The target was the addiction module toxin RelE from Desulfovibrionaceae, and the binder was a 125-residue nanobody.

Target sequence: MPRIKWLERAVHDLDSIYEYISQDDPKSAKKVASAILNNVKNLEQHPQIGRAGRVPGTRELIVLKGAYLVAYCCNEDIEILRVLRHSQDWRGVLE

Starting design: EVQLLESGGGLVQPGGSLRLSCAASGFTFSKYAMSWVRQAPGKGPEWVSGIFAFGDLTYYARSVKGRFTISRDNSKNTLYLQMNSLRAEDTAVYYCARGRGSTGLPGEDSYFDYRGQGTLVTVSS

Here is the predicted structure of the unmutated complex.
């Protein structure tokens, strides 16, 4: 099975989301972080479950009814590129 | 300067228990995810367990899940590892490690910027 490999940008994205929500609602921050991590872990068994991404060569995993998006690619390993909130500009953010 | 000081290691028989502690200073402990990493003699480092900054999410390596419990007390700047049902293969130097942010990544991950000098756990009959 492919390994999940978090790029530093994606780690920073998750940290930022978690910290932002936790200022006002710590229980929601936990739920959001847990949902993102559980959905990413599922990629180990189902690497193609995300839709084709807006940036060529990437895929997008939709989390929490579209509130969040995980951008990733499937090489030898699954590389987590970004974690984005709904309505963020994905094209420039992914390079 | 960041300081991490592990303690609680020692010699224990198979099936026994130990509780490790890591005293943190020189940074705002409550803002950082923390991990335990171990290194057996002649082996590379192995991630053992991680915990988010607020202590609300914990993760474990498959080899220790169900036997080890990570926890933290942010008011005391202390990280803990409760180790139960110890086996010979748990023999290693155990290190406390600080993550770069408030979330810990489960599994094998090199996202650490500091670790302590370690505490030796020997499981032998």
């Amino acid at each position: 099975m492919p390994r999940i490999k978090w790029l530093e940008r994606a780690v920073h994205d998750l940290d930022s989301i978690y910290e932002y929500i936790s200022q006002d609602d710590p229980k929601s921050a936990k739920k959001v972080a847990s949902a993102i991590l559980n959905n990413v872990k599922n990629l180990e068994q189902h690497p193609q479950i995300g839709r084709a991404g807006r940036v060529p060569g990437t895929r997008e995993l939709i989390v929490l009814k579209g509130a969040y998006l995980v951008a990733y690619c499937c090489n030898e390993d699954i590389e987590i590129l970004r974690v984005l909130r709904h309505s963020q500009d994905w094209r420039g953010v992914l390079e | 300067e960041v300081q991490l000081l592990e303690s609680g290691g020692g010699l224990v028989q198979p099936g026994g228990s130990l509780r490790l502690s890591c005293a943190a200073s020189g940074f705002t402990f409550s803002k950082y995810a923390m991990s335990w990493v171990r290194q057996a003699p002649g082996k590379g480092p192995e991630w053992v367990s991680g915990i988010f900054a607020f202590g609300d999410l914990t993760y474990y390596a498959r080899s220790v899940k169900g036997r080890f419990t990570i926890s933290r007390d942010n008011s005391k700047n202390t990280l803990y590892l409760q180790m139960n049902s110890l086996r010979a293969e748990d023999t290693a130097v155990y290190y406390c490690a600080r993550g770069r942010g408030s979330t810990g990544l489960p599994g094998e991950d090199s996202y650490f910027d500091y670790r302590g000098q370690g505490t030796l756990v020997t499981v032998s009959s």

All structures and binding outcomes were computed, and none was tested experimentally. Numbering ran sequentially along each chain, without an antibody scheme.

The starting design lay against a largely helical surface, using its CDR2 and CDR3 loops. In CDR2, Phe52, Phe54, Asp56, Leu57 and Tyr59 covered the target's Tyr18, Ser22, Lys30 and Leu37. In CDR3, Arg100 formed a salt bridge with target Glu8, Ser102 and Thr103 hydrogen-bonded to target Glu19 and Asp15 respectively, and Leu105 rested on target Trp6 and Val11.

## Variant 1

The variant with phenylalanine in place of Asp56, valine in place of Leu105 and isoleucine in place of Pro106 was a weaker predicted binder than the starting design. No reliable pose emerged. Phenylalanine could not keep Asp56's hydrogen bond to target Tyr18, but the changes at 105 and 106 may also have contributed.

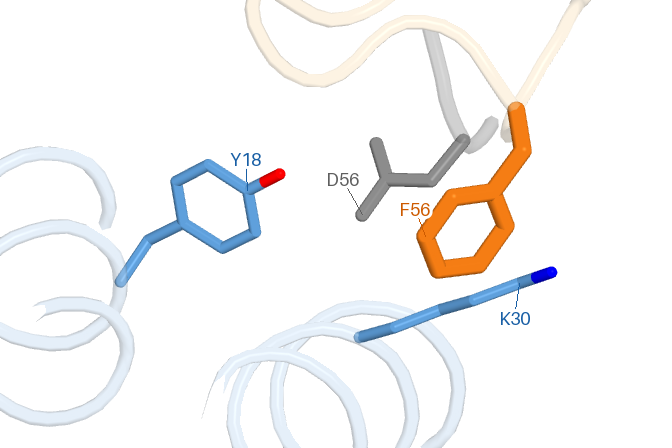
Phenylalanine (orange) in place of Asp56 (gray), overlaid on the earlier pose, with target Tyr18 and Lys30 (blue). Dashes in these pictures mark polar contacts in a single prediction; the text follows the consensus of the predictions, so the two can differ.

## Variant 2

Once valine was introduced in place of Thr103, the nanobody became a tighter predicted binder and the incumbent, the base for further changes. Threonine's hydrogen bonds to target Asp15 disappeared, while valine kept the packing on target Leu14 and Tyr18. A methyl probably suited these neighbors better than a hydroxyl. Binder Phe52 also gained contact with target Ala33, and binder Arg100 with target Val11 and the Trp6 backbone.

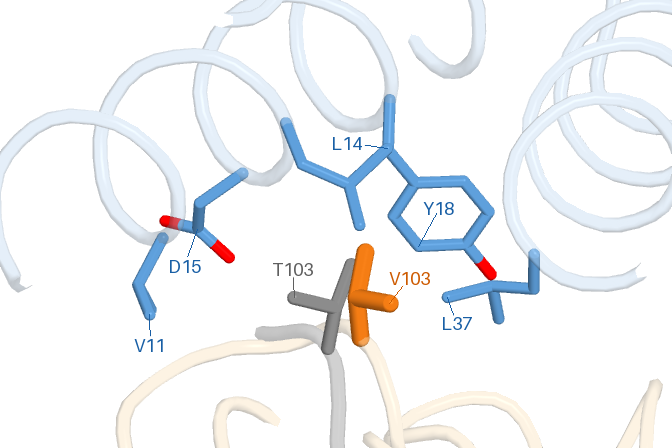
Valine in place of Thr103, with target Leu14, Asp15 and Tyr18.

## Variant 3

Arginine in place of the binder's Gly101 weakened predicted binding. Glycine had only grazed target Asp15, and the variant could not be placed confidently. The loop may have needed glycine's small size or flexibility.

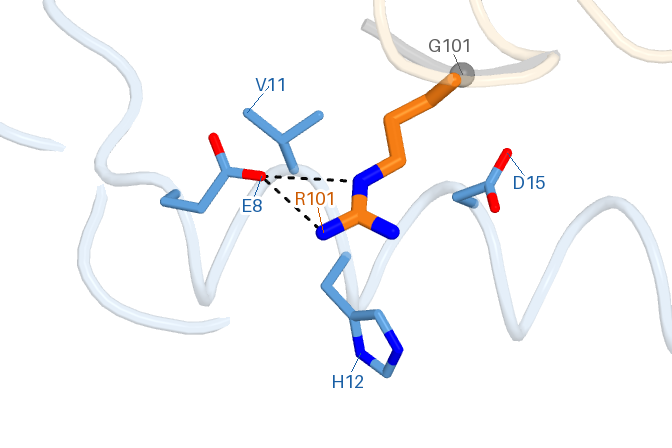
Arginine in place of Gly101, with target Glu8, Val11, His12 and Asp15.

## Variant 4

This variant carried phenylalanine in place of Leu57, lysine in place of Arg100 and isoleucine in place of Ser102. Predicted verdict: impaired binder. Its pose was uncertain. Isoleucine lacked the hydroxyl that serine had offered target Asp15 and Glu19, though disturbing Leu57's fit against target Lys30 and Ser34 could also have mattered.

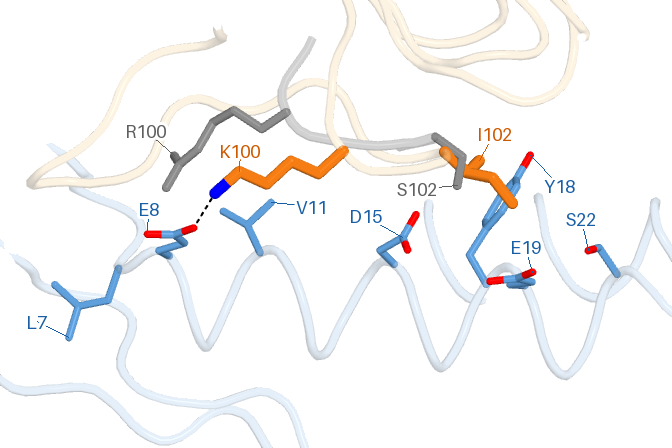
Isoleucine in place of Ser102 and lysine in place of Arg100, with target Glu8, Asp15 and Glu19.

## Variant 5

The variant with leucine in place of Phe52 was predicted to bind far more weakly than the incumbent. The ring had spanned target Tyr18, Ala33 and Leu37. Leucine yielded no dependable pose, suggesting that hydrophobicity without a broad, flat face was insufficient.

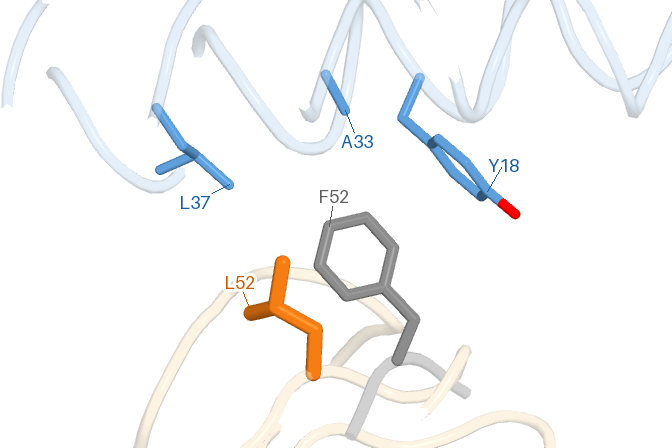
Leucine in place of Phe52, with target Tyr18, Ala33 and Leu37.

## Variant 6

With tyrosine in place of Asp56, asparagine in place of Tyr59 and valine in place of Ser102, the nanobody became a much weaker predicted binder. Its placement was unresolved. The changes removed side chains that had hydrogen-bonded to target Tyr18, Asp15 and Glu19, plus a ring covering target Leu37; their costs could not be separated.

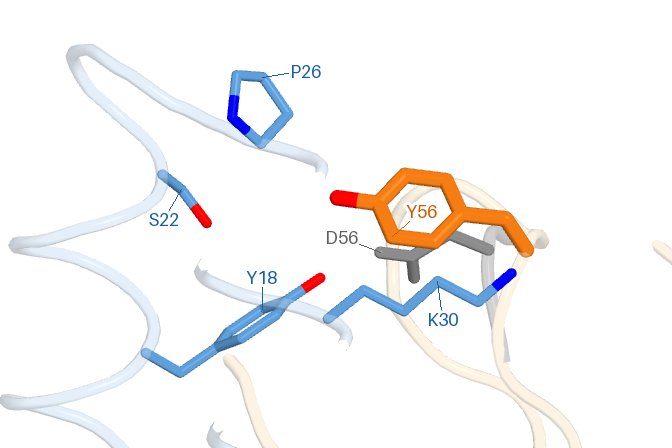
Tyrosine in place of Asp56, overlaid on the earlier pose, with target Tyr18 and Lys30.

## Variant 7

Isoleucine in place of Arg100, arginine in place of Ser102 and tyrosine in place of Val103 greatly weakened modeled binding. No convincing pose remained. Isoleucine could not form the salt bridge to target Glu8, and tyrosine may have crowded target Leu14 and Tyr18.

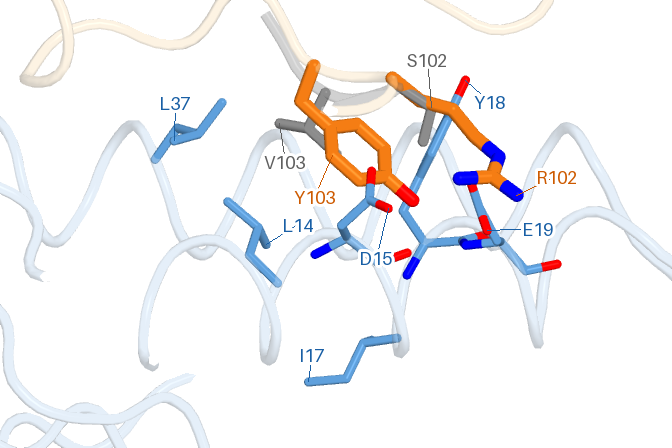
Tyrosine in place of Val103 and arginine in place of Ser102, overlaid on the earlier pose, with target Leu14, Tyr18 and Glu19.

## Variant 8

Next came arginine in place of Asp56, phenylalanine in place of Tyr59 and glycine in place of Asp109. Predicted verdict: severely impaired binder. Asp56 had hydrogen-bonded to target Tyr18 and Lys30, whereas Asp109 had lacked a steady partner. Repulsion between arginine and that lysine was plausible, but there was no reliable pose to confirm it.

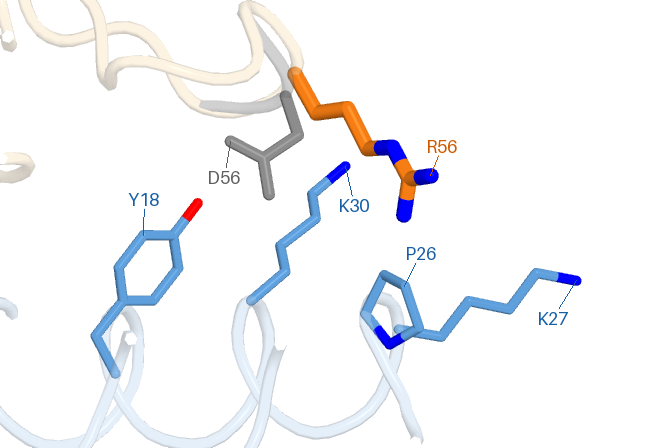
Arginine in place of Asp56, overlaid on the earlier pose, with target Tyr18, Lys27 and Lys30.

## Variant 9

The variant with lysine in place of Phe52 was a far weaker predicted binder than the incumbent. It found no clear pose. As with leucine, the ring was gone, and a charge probably suited the nonpolar patch at target Ala33 and Leu37 poorly.

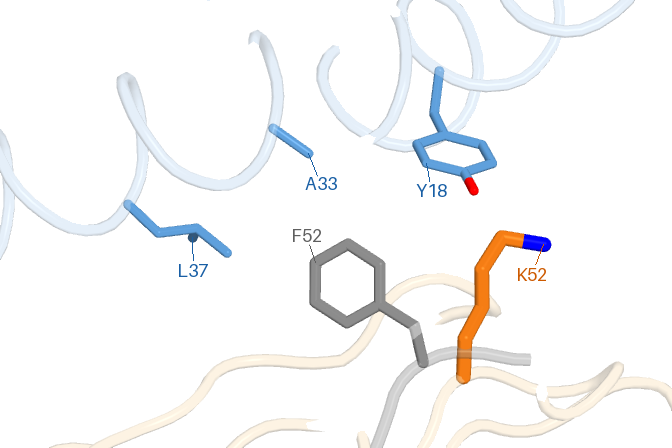
Lysine in place of Phe52, with target Tyr18, Ala33 and Leu37.

## Variant 10

Once it had phenylalanine in place of Leu57 and glycine in place of both Val103 and Asp109, the nanobody was expected to bind much more weakly. The pose was uncertain. Losing valine's packing on target Leu14 and Tyr18 was one likely cost, and the added glycines may have loosened CDR3.

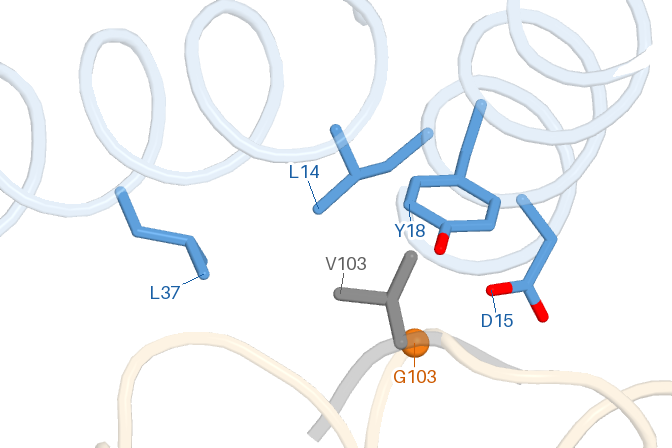
Glycine in place of Val103, with target Leu14 and Tyr18.

## Variant 11

Glutamine in place of the binder's Gly101 weakened computed binding. Like arginine, it gave no trustworthy pose, suggesting that the difficulty near target Asp15 lay in bulk or backbone shape more than charge.

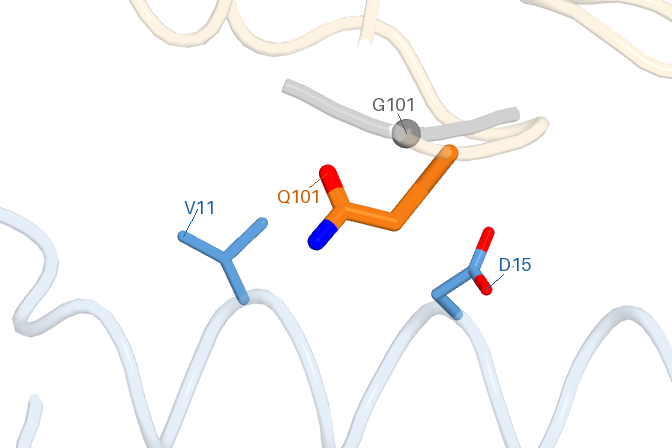
Glutamine in place of Gly101, with target Val11 and Asp15.

## Variant 12

This variant had leucine in place of Phe54. Predicted verdict: improved binder, and the new incumbent. Phenylalanine had lain against target Tyr18 and Ser22, while leucine only brushed Tyr18. The contacts did not explain the gain.

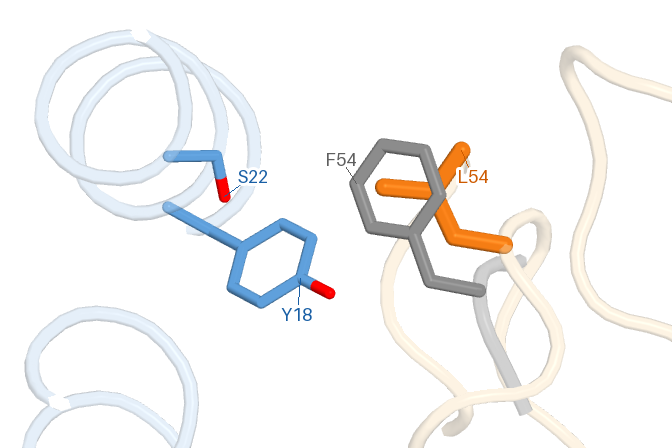
Leucine in place of Phe54, with target Tyr18 and Ser22.

## Variant 13

The variant with valine in place of Leu105 was a far stronger predicted binder than the incumbent and replaced it. Leucine had by then packed only against target Trp6; valine also reached target Val11 and Leu37 in a shifted pose. The shorter side chain perhaps let the loop settle closer. Binder Leu57 regained target Ser34 and framework Arg62 formed a salt bridge with target Glu44, while binder Arg100 lost target Trp6 and Val11. Variant 1 had included the same change, so its companions or background had apparently masked the benefit.

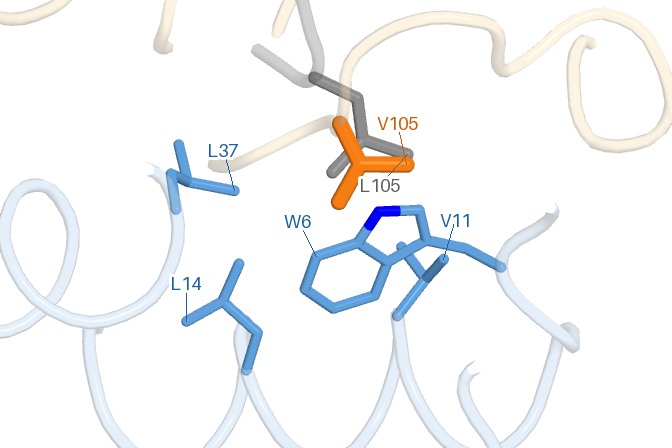
Valine in place of Leu105, with target Trp6, Val11, Leu14 and Leu37.

## Variant 14

With serine in place of Phe52, phenylalanine in place of Val103 and alanine in place of Tyr111, the nanobody became a far weaker predicted binder. It could not be positioned reliably. All three changes struck packing residues, including Tyr111, which had lain along target Leu7, Glu8 and Val11 and hydrogen-bonded to the nearby backbone.

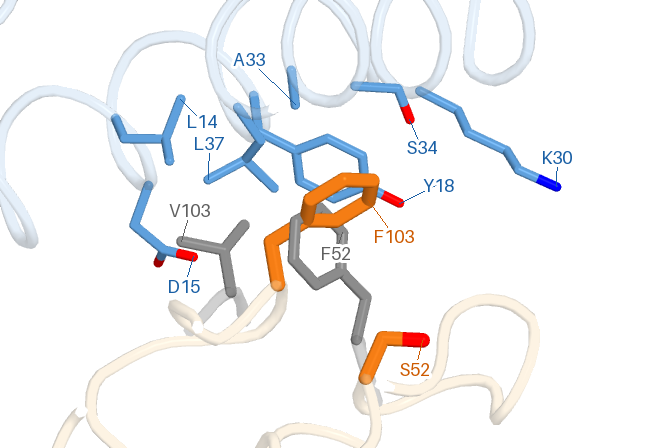
Phenylalanine in place of Val103 and serine in place of Phe52, with target Leu14, Tyr18, Ala33 and Leu37.

## Variant 15

Lysine in place of the binder's Ser102 sharply weakened predicted binding. Serine had hydrogen-bonded to target Asp15 and Glu19. Although a positive charge might seem suited to those acids, the binder adopted a different pose in which lysine had no consistent partner.

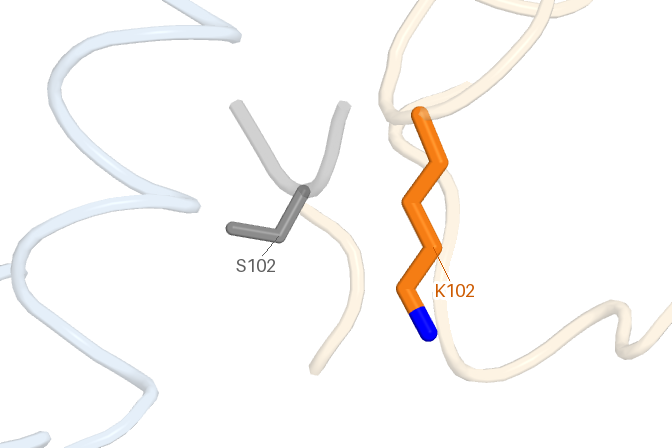
Lysine in place of Ser102, with the old binder overlaid on the new pose.

## Variant 16

This variant combined lysine in place of both Arg100 and Ser102 with isoleucine in place of Gly104. Predicted verdict: improved binder, carried forward as the incumbent. Lys100 formed a salt bridge with target Glu8, which arginine had by then scarcely reached. Lys102 kept a backbone hydrogen bond to target Asp15 and lay along target Tyr18 and Glu19, while Ile104 only skimmed target Leu37. Binder Leu54, Tyr59 and Glu108 gained contacts with target Tyr18, Leu37 and Arg3 respectively. Given its result alone, Lys102 seemed to depend on one or both accompanying changes.

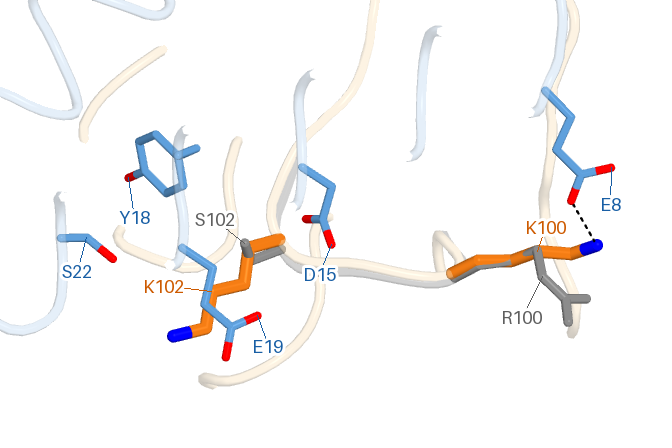
Lysine in place of both Ser102 and Arg100, with target Glu8, Asp15, Tyr18 and Glu19.

## Variant 17

The variant with glutamate in place of Asp109 was about equal in predicted binding to the incumbent, which stayed. Aspartate had made only glancing contact with target Lys5 and Trp6, and glutamate held nothing steadily. Binder Glu108 lost its salt bridge to target Arg3 without evident cost.

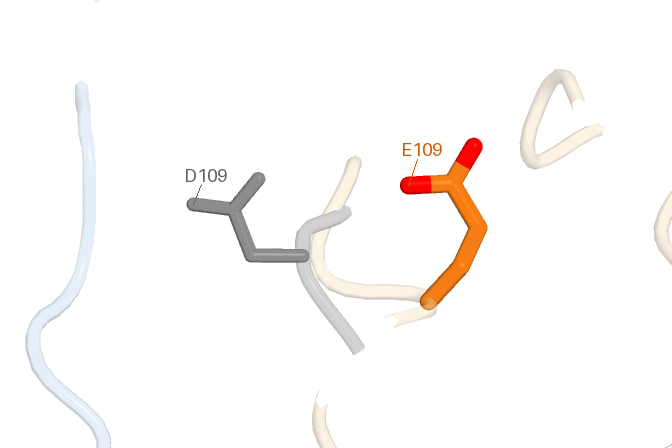
Glutamate in place of Asp109, with the old binder overlaid on the new pose.

## Variant 18

Once phenylalanine stood in place of both Leu54 and Leu57, and leucine in place of Val105, predicted binding became far weaker. Phe54 added target Ser22, and Phe57 moved from target Lys30 onto Ala33 and Leu37. Meanwhile, binder residues 59 and 105 lost target Leu37, and binder Phe52 lost target Ala33. Phe57 may have displaced its neighbors, but the variant also undid two individually favorable changes.

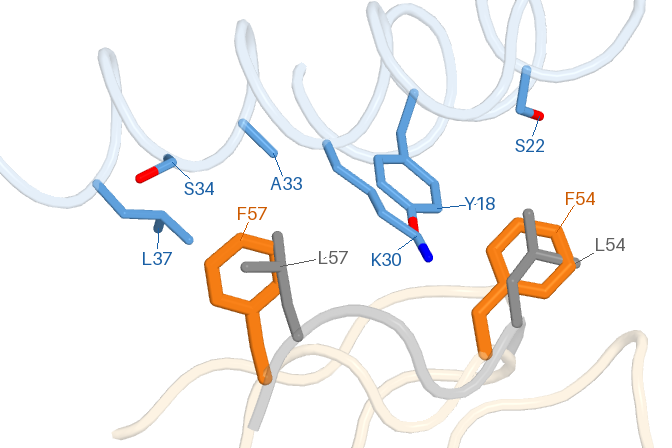
Phenylalanine in place of both Leu57 and Leu54, with target Tyr18, Ser22, Ala33 and Leu37.

## Final design

Variant 16 ranked best, with far stronger predicted binding than the start. It carried Leu54, Lys100, Lys102, Val103, Ile104 and Val105. Its interface was modeled confidently, although binder Arg62 sat near the like-charged target Lys41.

Final sequence: EVQLLESGGGLVQPGGSLRLSCAASGFTFSKYAMSWVRQAPGKGPEWVSGIFALGDLTYYARSVKGRFTISRDNSKNTLYLQMNSLRAEDTAVYYCARGKGKVIVPGEDSYFDYRGQGTLVTVSS

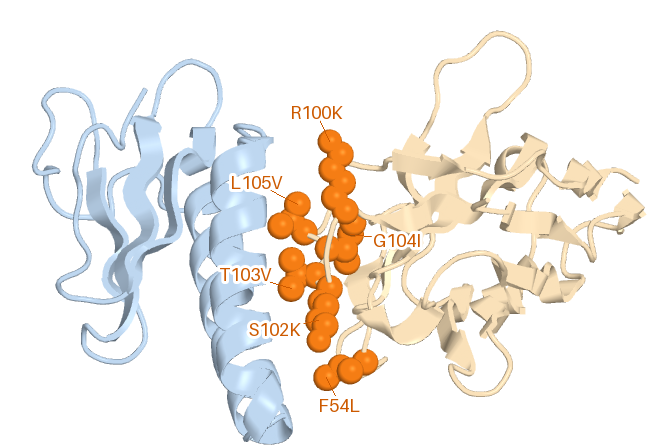
The final complex, with the target pale blue, the binder pale orange and side chains differing from the start as orange spheres.

The predictions favored an aromatic ring at binder position 52, over target Tyr18, Ala33 and Leu37, supported by compact nonpolar side chains: leucine at 54, valine at 103 against target Leu14 and Tyr18, and valine at 105 against target Trp6, Val11 and Leu37. Around these, the best model kept binder Leu57 and Tyr59 for packing, Asp56 and Tyr111 for hydrogen bonds, and a positive charge at 100 facing target Glu8. Position 102 suited serine, or lysine when accompanied by the changes at 100 and 104.

The predictions argued against replacing the binder's Phe52, putting a long side chain at 101 or introducing Lys102 alone. Less certainly, because these changes came only in combinations, they also disfavored replacing Asp56, placing phenylalanine at 57, and using glycine or an aromatic ring at 103.